# Side-chain swaps in a nanobody modelled against a Leucothrix DUF2218 protein

The starting design was a 112-residue nanobody (VHH) directed at a DUF2218 domain-containing protein from Leucothrix, possibly a single domain of the full protein.

Target sequence: MKYLSNTQVSAEKSQRYINSLGKHFARKIPVDFEENEIIIRFEMGICTMSAAGEEMNFVCAANSSDDLEIVKDVIGSHIIKYGELKEVTVTWTDQT

Starting design: EVQLVESGGGLVQAGGSLRLSCVASGITSIRPYVAWYRQPPGNERDWVATIISSLIYYADSVKGRFTVSRDNAKNTLYLQMNSLEPEDTATYYCWDFRRNIWGQGTLVTVSS

This is the structural model for those sequences.
Amino acid sequence: MKYLSNTQVSAEKSQRYINSLGKHFARKIPVDFEENEIIIRFEMGICTMSAAGEEMNFVCAANSSDDLEIVKDVIGSHIIKYGELKEVTVTWTDQT
Amino acid sequence: EVQLVESGGGLVQAGGSLRLSCVASGITSIRPYVAWYRQPPGNERDWVATIISSLIYYADSVKGRFTVSRDNAKNTLYLQMNSLEPEDTATYYCWDFRRNIWGQGTLVTVSS
Repeated sequence: MKYLSNTQVSAEKSQRYINSLGKHFARKIPVDFEENEIIIRFEMGICTMSAAGEEMNFVCAANSSDDLEIVKDVIGSHIIKYGELKEVTVTWTDQT
Repeated sequence: EVQLVESGGGLVQAGGSLRLSCVASGITSIRPYVAWYRQPPGNERDWVATIISSLIYYADSVKGRFTVSRDNAKNTLYLQMNSLEPEDTATYYCWDFRRNIWGQGTLVTVSS
């Protein structure tokens, strides 16, 4: 996948948050729970999630820029559903 | 401090093979988020392959000829390049895109 983007978001319970988000998606779509990362497999692309300390890392990838934007929008909207994160502006760094 | 070092480049005849290595130094694992890019002489960098966690993706121009593999114990990624063509002549770079760290590159020259 040529089109890549990433964001970092602070949260006190970073690992617990990405675990909960992974389980949420796993009800509907394939999700791989690996040792250091959670991989969400959308039809149009993927997102990986990891946590270190109070930092969450989200990496999105897709085969087109349009599909990348879809994945970013889905992930970004779910990040801010938590009450403590509702006021966060998710800022993506596009790599391609 | 994290550094990436590519090696294995050289001169090869068309139809030949080379294996490139990308070695990470420091305390950081290379394996989660790395891409291979190449820059032909006088041209822009072209995407070759992307490694995202356990998943590997290839550019159409190299699919079936190039294969990525890894040795986690050595913190090393490999790019096996088979059926090389003159158009594959380039400096090959590995890139940790999460950390935005590039290797210095290794030159591959494919002669007709």

Residues are numbered sequentially along each chain, not by an antibody scheme. All structures and changes in binding were computed, and none was checked experimentally.

The binder sat against the target's strands and neighbouring loops. In CDR1, Tyr33 hydrogen-bonded to target Glu37 and Thr48 and lay against Val59. In CDR2, Ser53 and Ser54 hydrogen-bonded to target Glu34, with Ser53 also bonding to Glu37, while Ile52 and Leu55 met target Ile46. Binder Trp47, Thr50 and Tyr57 gathered around the target's N-terminus. In CDR3, Trp95 rested on target Gln95 and Phe97 on target Leu4.

Each variant was compared with the parent sequence, meaning the best design up to that point.

## P32A and Y57I

The P32A/Y57I variant was predicted to bind less avidly than the parent sequence and was set aside. Binder Pro32 had only grazed target Glu37, whereas Tyr57 had lain against target Met1. The variant could not be placed reliably. Branched isoleucine may be a poor substitute for a flat ring beside methionine, but the swaps were not separated.

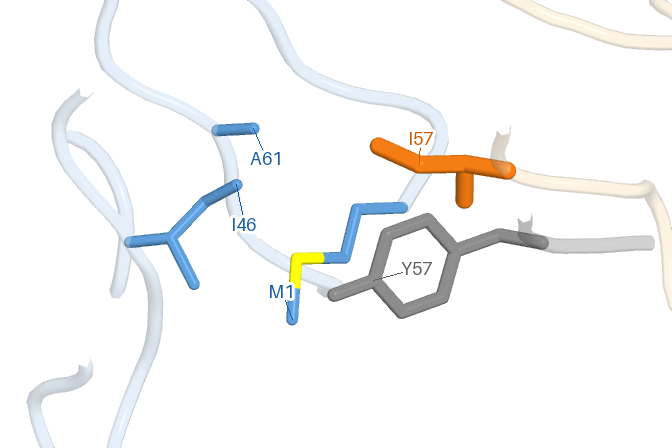
Y57I beside target Met1, Ile46 and Ala61, with the old side chain gray, the new one orange and target residues blue. Each close-up shows one of several predicted models, with close polar atoms joined by dashes; the text counts only contacts that most of the models share.

## S53T and S54F

After S53T and S54F, the binder was expected to hold the target more loosely, and the parent sequence was kept. Both serines had hydrogen-bonded to target Glu34, and Ser53 had also contacted Glu37 and Ile39. No dependable pose emerged. Threonine keeps a hydroxyl but adds bulk, and phenylalanine offers a carboxylate no hydrogen-bond donor, so either could have disturbed this acidic patch.

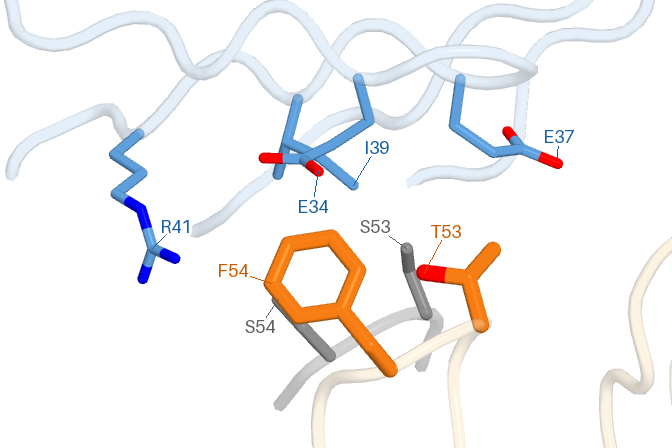
S53T and S54F with target Glu34, Glu37, Ile39 and Arg41.

## F97H and R98N

The binder with F97H and R98N was a weaker predicted hit than the parent sequence and was dropped. Phe97 had rested on target Leu4, and Arg98 had brushed target Ser50. The variant's position was uncertain. A more polar ring may suit leucine less well, although an effect of Asn98 could not be excluded.

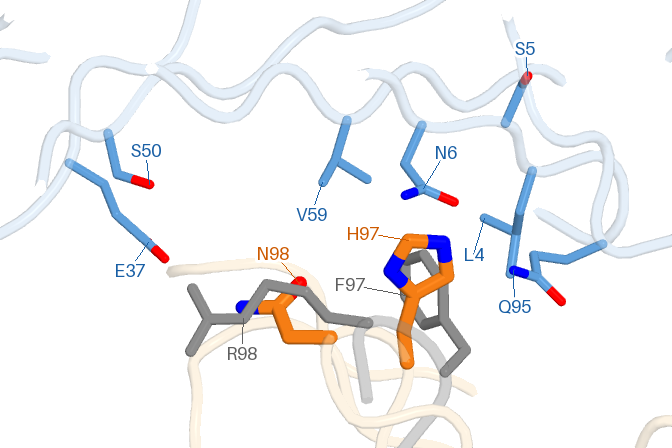
F97H and R98N laid onto the earlier design's pose, near target Leu4, Asn6, Ser50 and Val59.

## Y57F and W95L

In the Y57F/W95L variant, predicted recognition of the target was better, and it became the parent sequence. Binder Phe57 kept the contact with target Met1 and also reached Ile46, while Leu95 met target Gln95 as tryptophan had. A ring without its hydroxyl plausibly fitted between these nonpolar side chains more comfortably, though this variant alone could not apportion the gain.

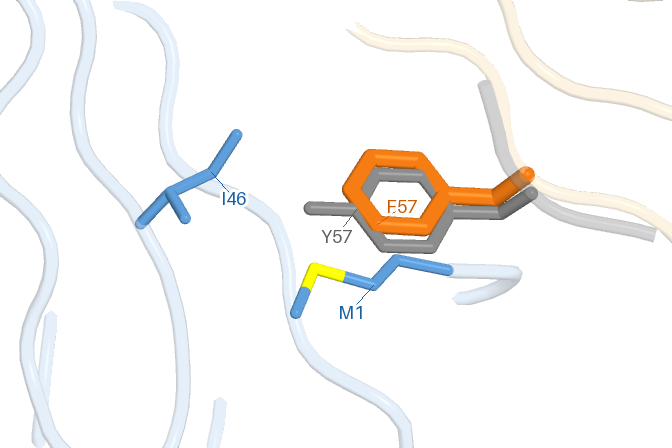
Y57F with target Met1 and Ile46.

## I52S and R98N

Modelled binding with I52S and R98N worsened sharply, so neither was kept. In the parent sequence, binder Ile52 lay against target Ile46 and Thr48, and Arg98 hydrogen-bonded to target Asn57. The variant had no well-defined placement. Serine probably left nonpolar surface uncovered, but Asn98 may also have contributed.

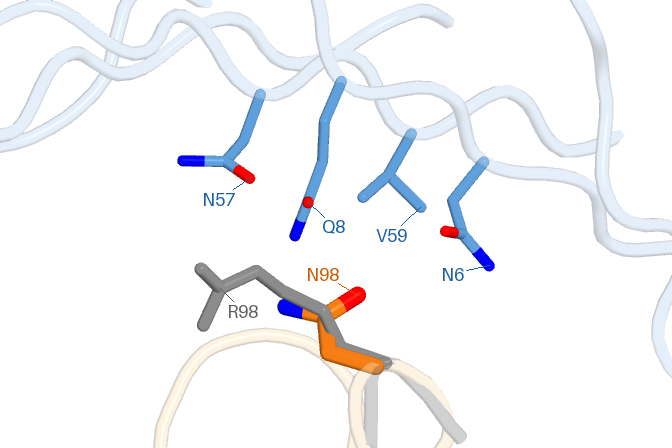
R98N laid onto the earlier design's pose, with target Asn6, Gln8, Asn57 and Val59.

## S53N and R98Q

The S53N/R98Q variant was predicted to bind about as well as the parent sequence, which stayed in place. Binder Gln98 preserved the hydrogen bond to target Asn57, suggesting that a positive charge was unnecessary there. Asn53 still bonded to target Glu37 but gave up Glu34 and Ile39.

Elsewhere, binder Tyr33 exchanged its bond to target Glu37 for one to Ser50, and Ser54 gained a bond to Glu37. Binder Thr50 lost the target Met1 backbone, and Ile52 lost target Ile46. These gains and losses apparently balanced.

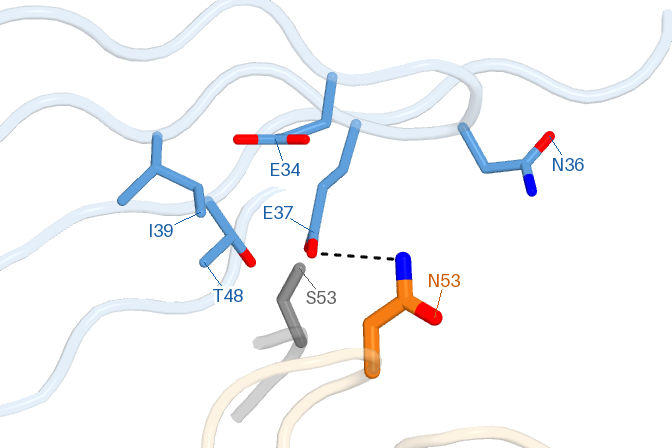
S53N with target Glu34, Asn36, Glu37, Ile39 and Thr48.

## R98V

After R98V, the binder was expected to hold the target more tightly, and the swap was carried forward. Valine traded the hydrogen bond to target Asn57 for close contact with target Asn6, and binder Ile52 lost touch with target Ile46. A compact, β-branched residue may fit against this strand better than a long, flexible one, enough to outweigh the lost bond.

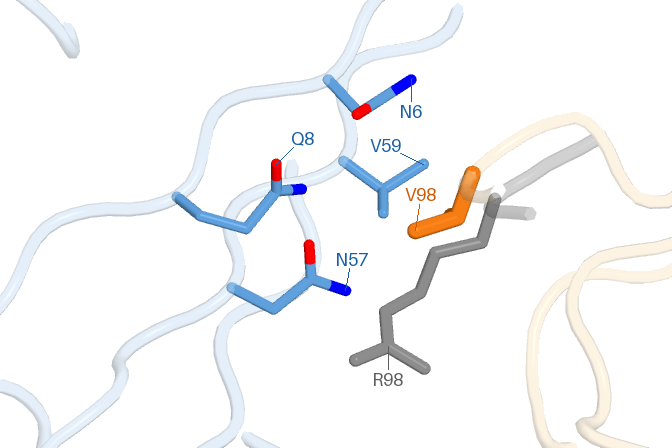
R98V with target Asn6, Gln8, Asn57 and Val59.

## F57V and L95S

The binder with F57V and L95S was a far weaker predicted hit and was discarded. Binder Phe57 had spanned target Met1 and Ile46, and Leu95 had leaned on target Gln95. The variant could not be positioned with confidence. Both swaps shortened a contacting side chain, so lost packing at either site was a plausible cause.

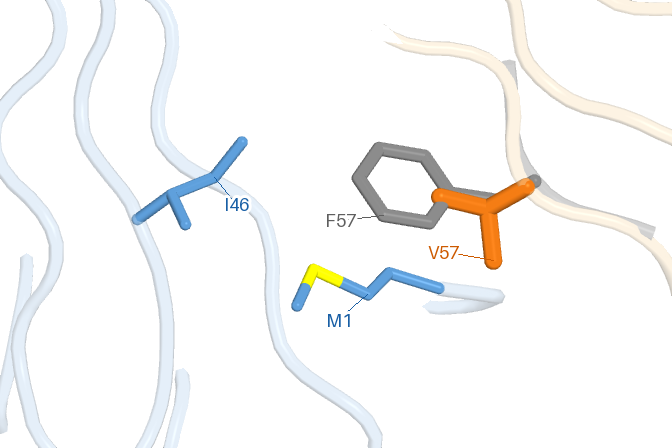
F57V with target Met1 and Ile46.

## P32K and Y58F

In the P32K/Y58F variant, predicted recognition was better, and both swaps entered the parent sequence. Neither original residue had a persistent target contact. Phe58 still had none, and Lys32 only skimmed target Asn36. The contacts did not explain the gain, although a positive charge near the target's acidic loop may have helped.

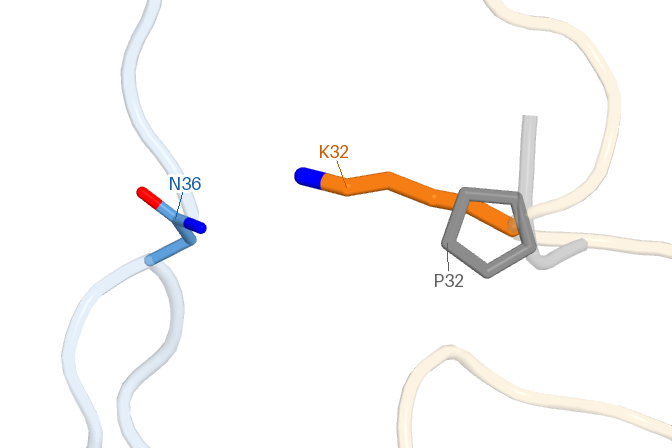
P32K beside target Asn36.

## S29G and R31L

Modelled binding with S29G and R31L improved, and this variant became the parent sequence. Neither position touched the target consistently before or after, but nearby binder Lys32 now formed a salt bridge with target Glu37. The swaps may have acted indirectly by letting CDR1 present the lysine, and their separate roles were unresolved.

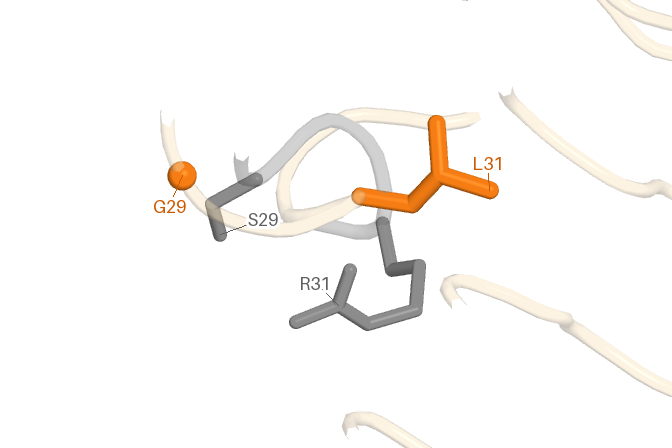
S29G and R31L, with no target residue close enough to be drawn.

## L95W and V98R

The L95W/V98R variant was predicted to bind much less avidly than the parent sequence and was not kept. Binder Trp95 still met target Gln95, but Arg98 replaced valine's packing on target Asn6 with glancing contacts to Asn6, Gln8, Asn57 and Gln95.

Binder Phe97 gained contact with target Gln95, and its backbone hydrogen bond moved there from Asn6. The Lys32 salt bridge and the bond from binder Tyr33 to target Ser50 disappeared. The larger residues seemed to have shifted CDR3, with effects reaching CDR1.

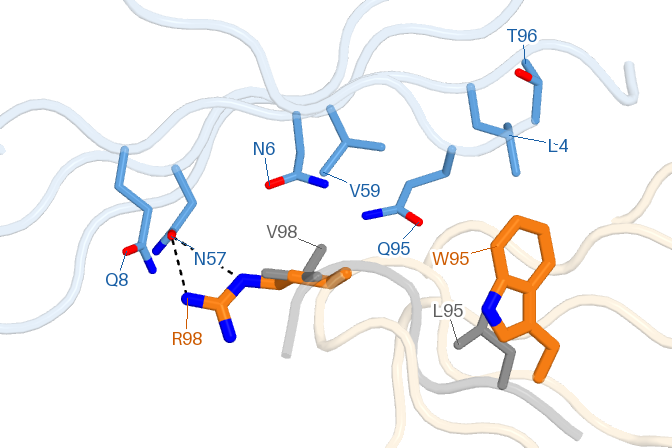
L95W and V98R near target Leu4, Asn6, Gln8, Asn57 and Gln95.

## L95W

After L95W alone, the binder was expected to hold the target more loosely, so leucine stayed. Tryptophan kept the contact with target Gln95, and the binder's Phe97 backbone gained a bond to that residue. However, binder Tyr33 lost its bonds to target Ser50 and Asn57, perhaps because the bulky indole altered how the binder sat. The milder decline than with L95W/V98R implied that Arg98 had carried its own cost.

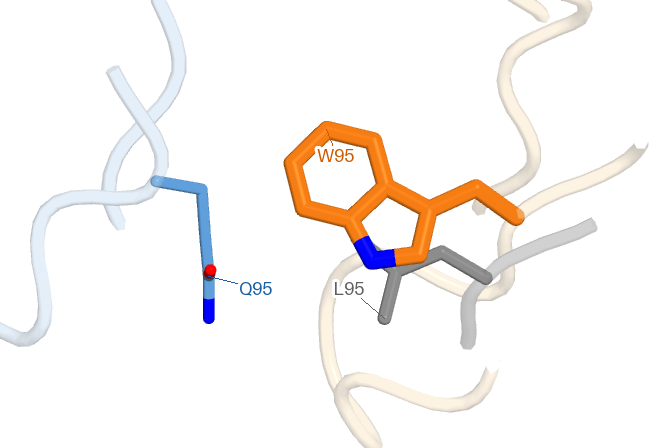
L95W against target Gln95.

## I52F and F97Y

The binder with I52F and F97Y was a much weaker predicted hit and was set aside. Binder Ile52 had contacted target Thr48 and Val59, and Phe52 additionally reached Leu4, Ile46, Cys60 and Ala61. Tyr97 kept target Leu4 and gained Gln95, but lost Val59 and the backbone bond to Asn6.

Binder Tyr33 moved from target Ser50 and Asn57 to Thr48, and Leu55 from target Ile39 to Arg41. The extra bulk apparently bought new contacts by displacing better ones, though neither swap could be singled out.

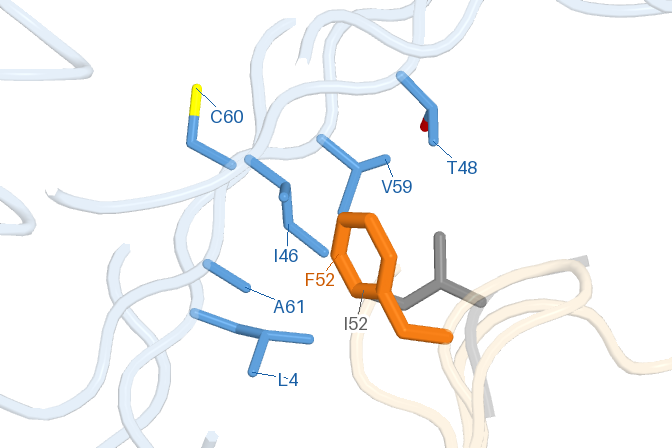
I52F among target Leu4, Ile46, Thr48, Val59, Cys60 and Ala61.

## A35L

In the A35L variant, predicted recognition was poorer, and alanine was retained. Binder Ala35 had just reached target Leu4, whereas leucine pressed against both Leu4 and Gln95. Binder Phe97 gained contact with target Gln95 but lost its backbone bond to Asn6. Filling this space may have pushed CDR3 away from the target strand.

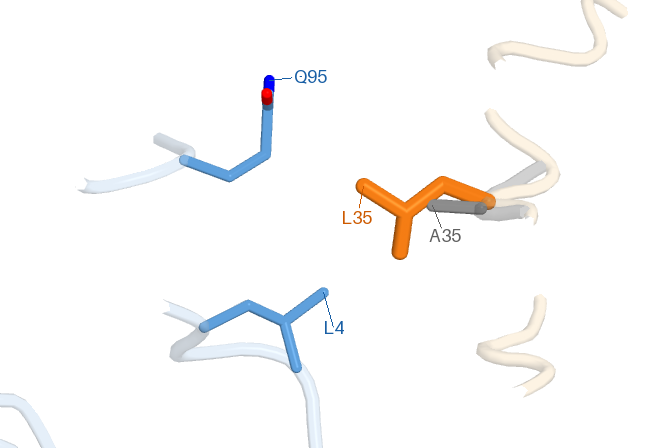
A35L with target Leu4 and Gln95.

## Y33N and V98H

Modelled binding with Y33N and V98H worsened greatly, leaving the parent sequence unchanged. Binder Tyr33 had hydrogen-bonded to target Glu37, Ser50 and Asn57 while lying against Glu37 and Val59. Asparagine, probably too short for this role, only brushed Asn57 and Val59. Binder His98 left target Asn6 to contact Gln8 and bond to Asn57, and the Lys32 salt bridge was lost. Either swap could have contributed.

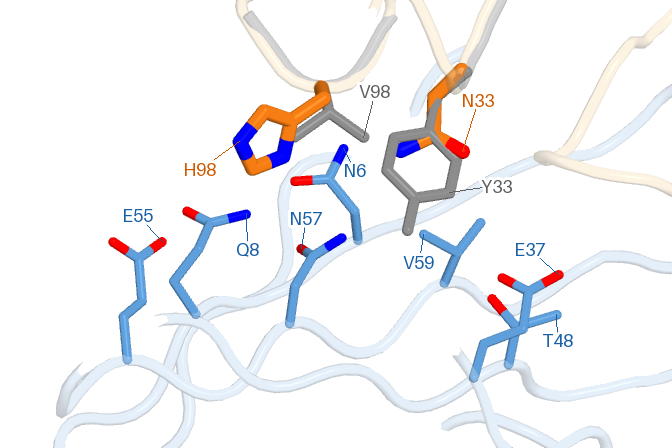
Y33N and V98H near target Asn6, Gln8, Glu37, Thr48, Asn57 and Val59.

## Y33G

The Y33G variant was predicted to bind far less avidly than the parent sequence and was discarded. Glycine retained none of tyrosine's contacts. Binder Lys32 again lost target Glu37, and a new contact between Phe97 and target Gln95 did not compensate. This single swap suggested that Tyr33 both anchored the interface and helped position the neighbouring lysine.

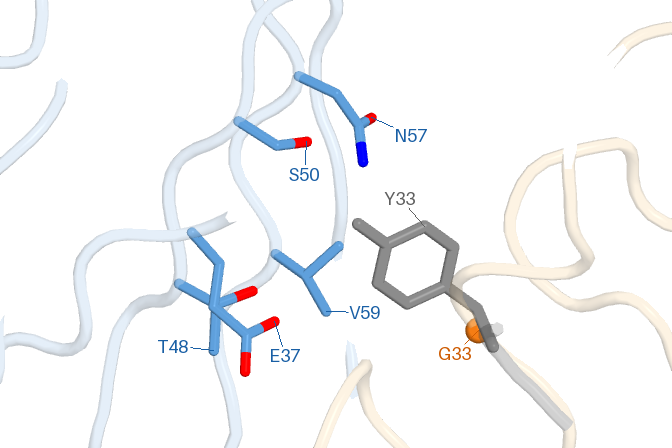
Y33G with target Glu37, Thr48, Ser50, Asn57 and Val59.

## F57L

After F57L, the binder was expected to hold the target much more loosely, so phenylalanine stayed. Leucine kept target Met1 but did not reach Ile46, and binder Ser54 lost its bond to target Glu34. Hydrophobicity alone seemed insufficient, in keeping with the isoleucine and valine variants. The ring's length and flat face probably mattered.

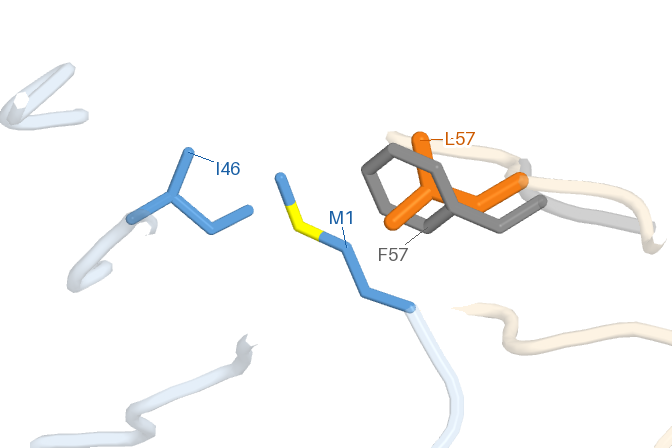
F57L with target Met1 and Ile46.

## The final design

The best design carried S29G, R31L, P32K, Y57F, Y58F, W95L and R98V. It was predicted to bind far better than the starting design, with a confidently modelled interface.

Final sequence: EVQLVESGGGLVQAGGSLRLSCVASGITGILKYVAWYRQPPGNERDWVATIISSLIFFADSVKGRFTVSRDNAKNTLYLQMNSLEPEDTATYYCLDFVRNIWGQGTLVTVSS

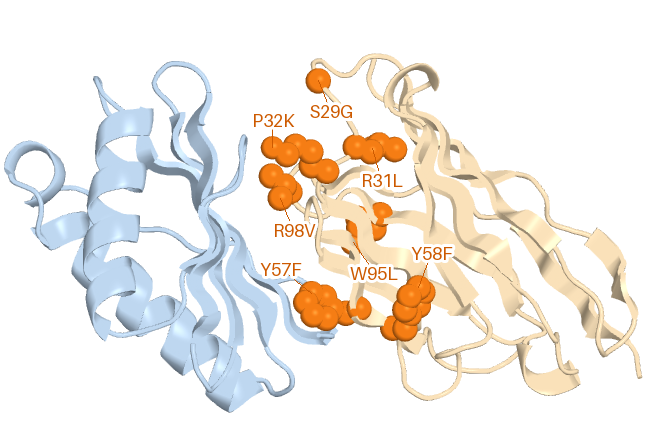
The final complex, with the target pale blue, the binder pale orange and side chains that differ from the start as orange spheres.

## What the target favored

The predictions favored aromatic side chains at two binder positions: Tyr33, bonding to target Glu37, Ser50 and Asn57, and Phe57, spanning target Met1 and Ile46. Along the target's acidic loop, the favored design placed hydrogen-bond donors, with Lys32 and Ser53 at Glu37 and Ser54 at Glu34. Binder Trp47, Thr50 and Leu55 also contacted the target but were never varied.

Elsewhere, the predictions favored nonpolar residues of fitting size: Leu95 against target Gln95, Val98 against target Asn6, and a small Ala35. Binder Ile52 and Phe97 covered target Thr48, Val59 and Leu4, although both were swapped only in pairs with other changes.

The predictions argued against truncating binder position 33, using an aliphatic residue at 57, enlarging 35 or 95, and restoring arginine at 98. Added contacts did not help when they came at the expense of Tyr33's hydrogen bonds or the backbone bond from Phe97 to target Asn6.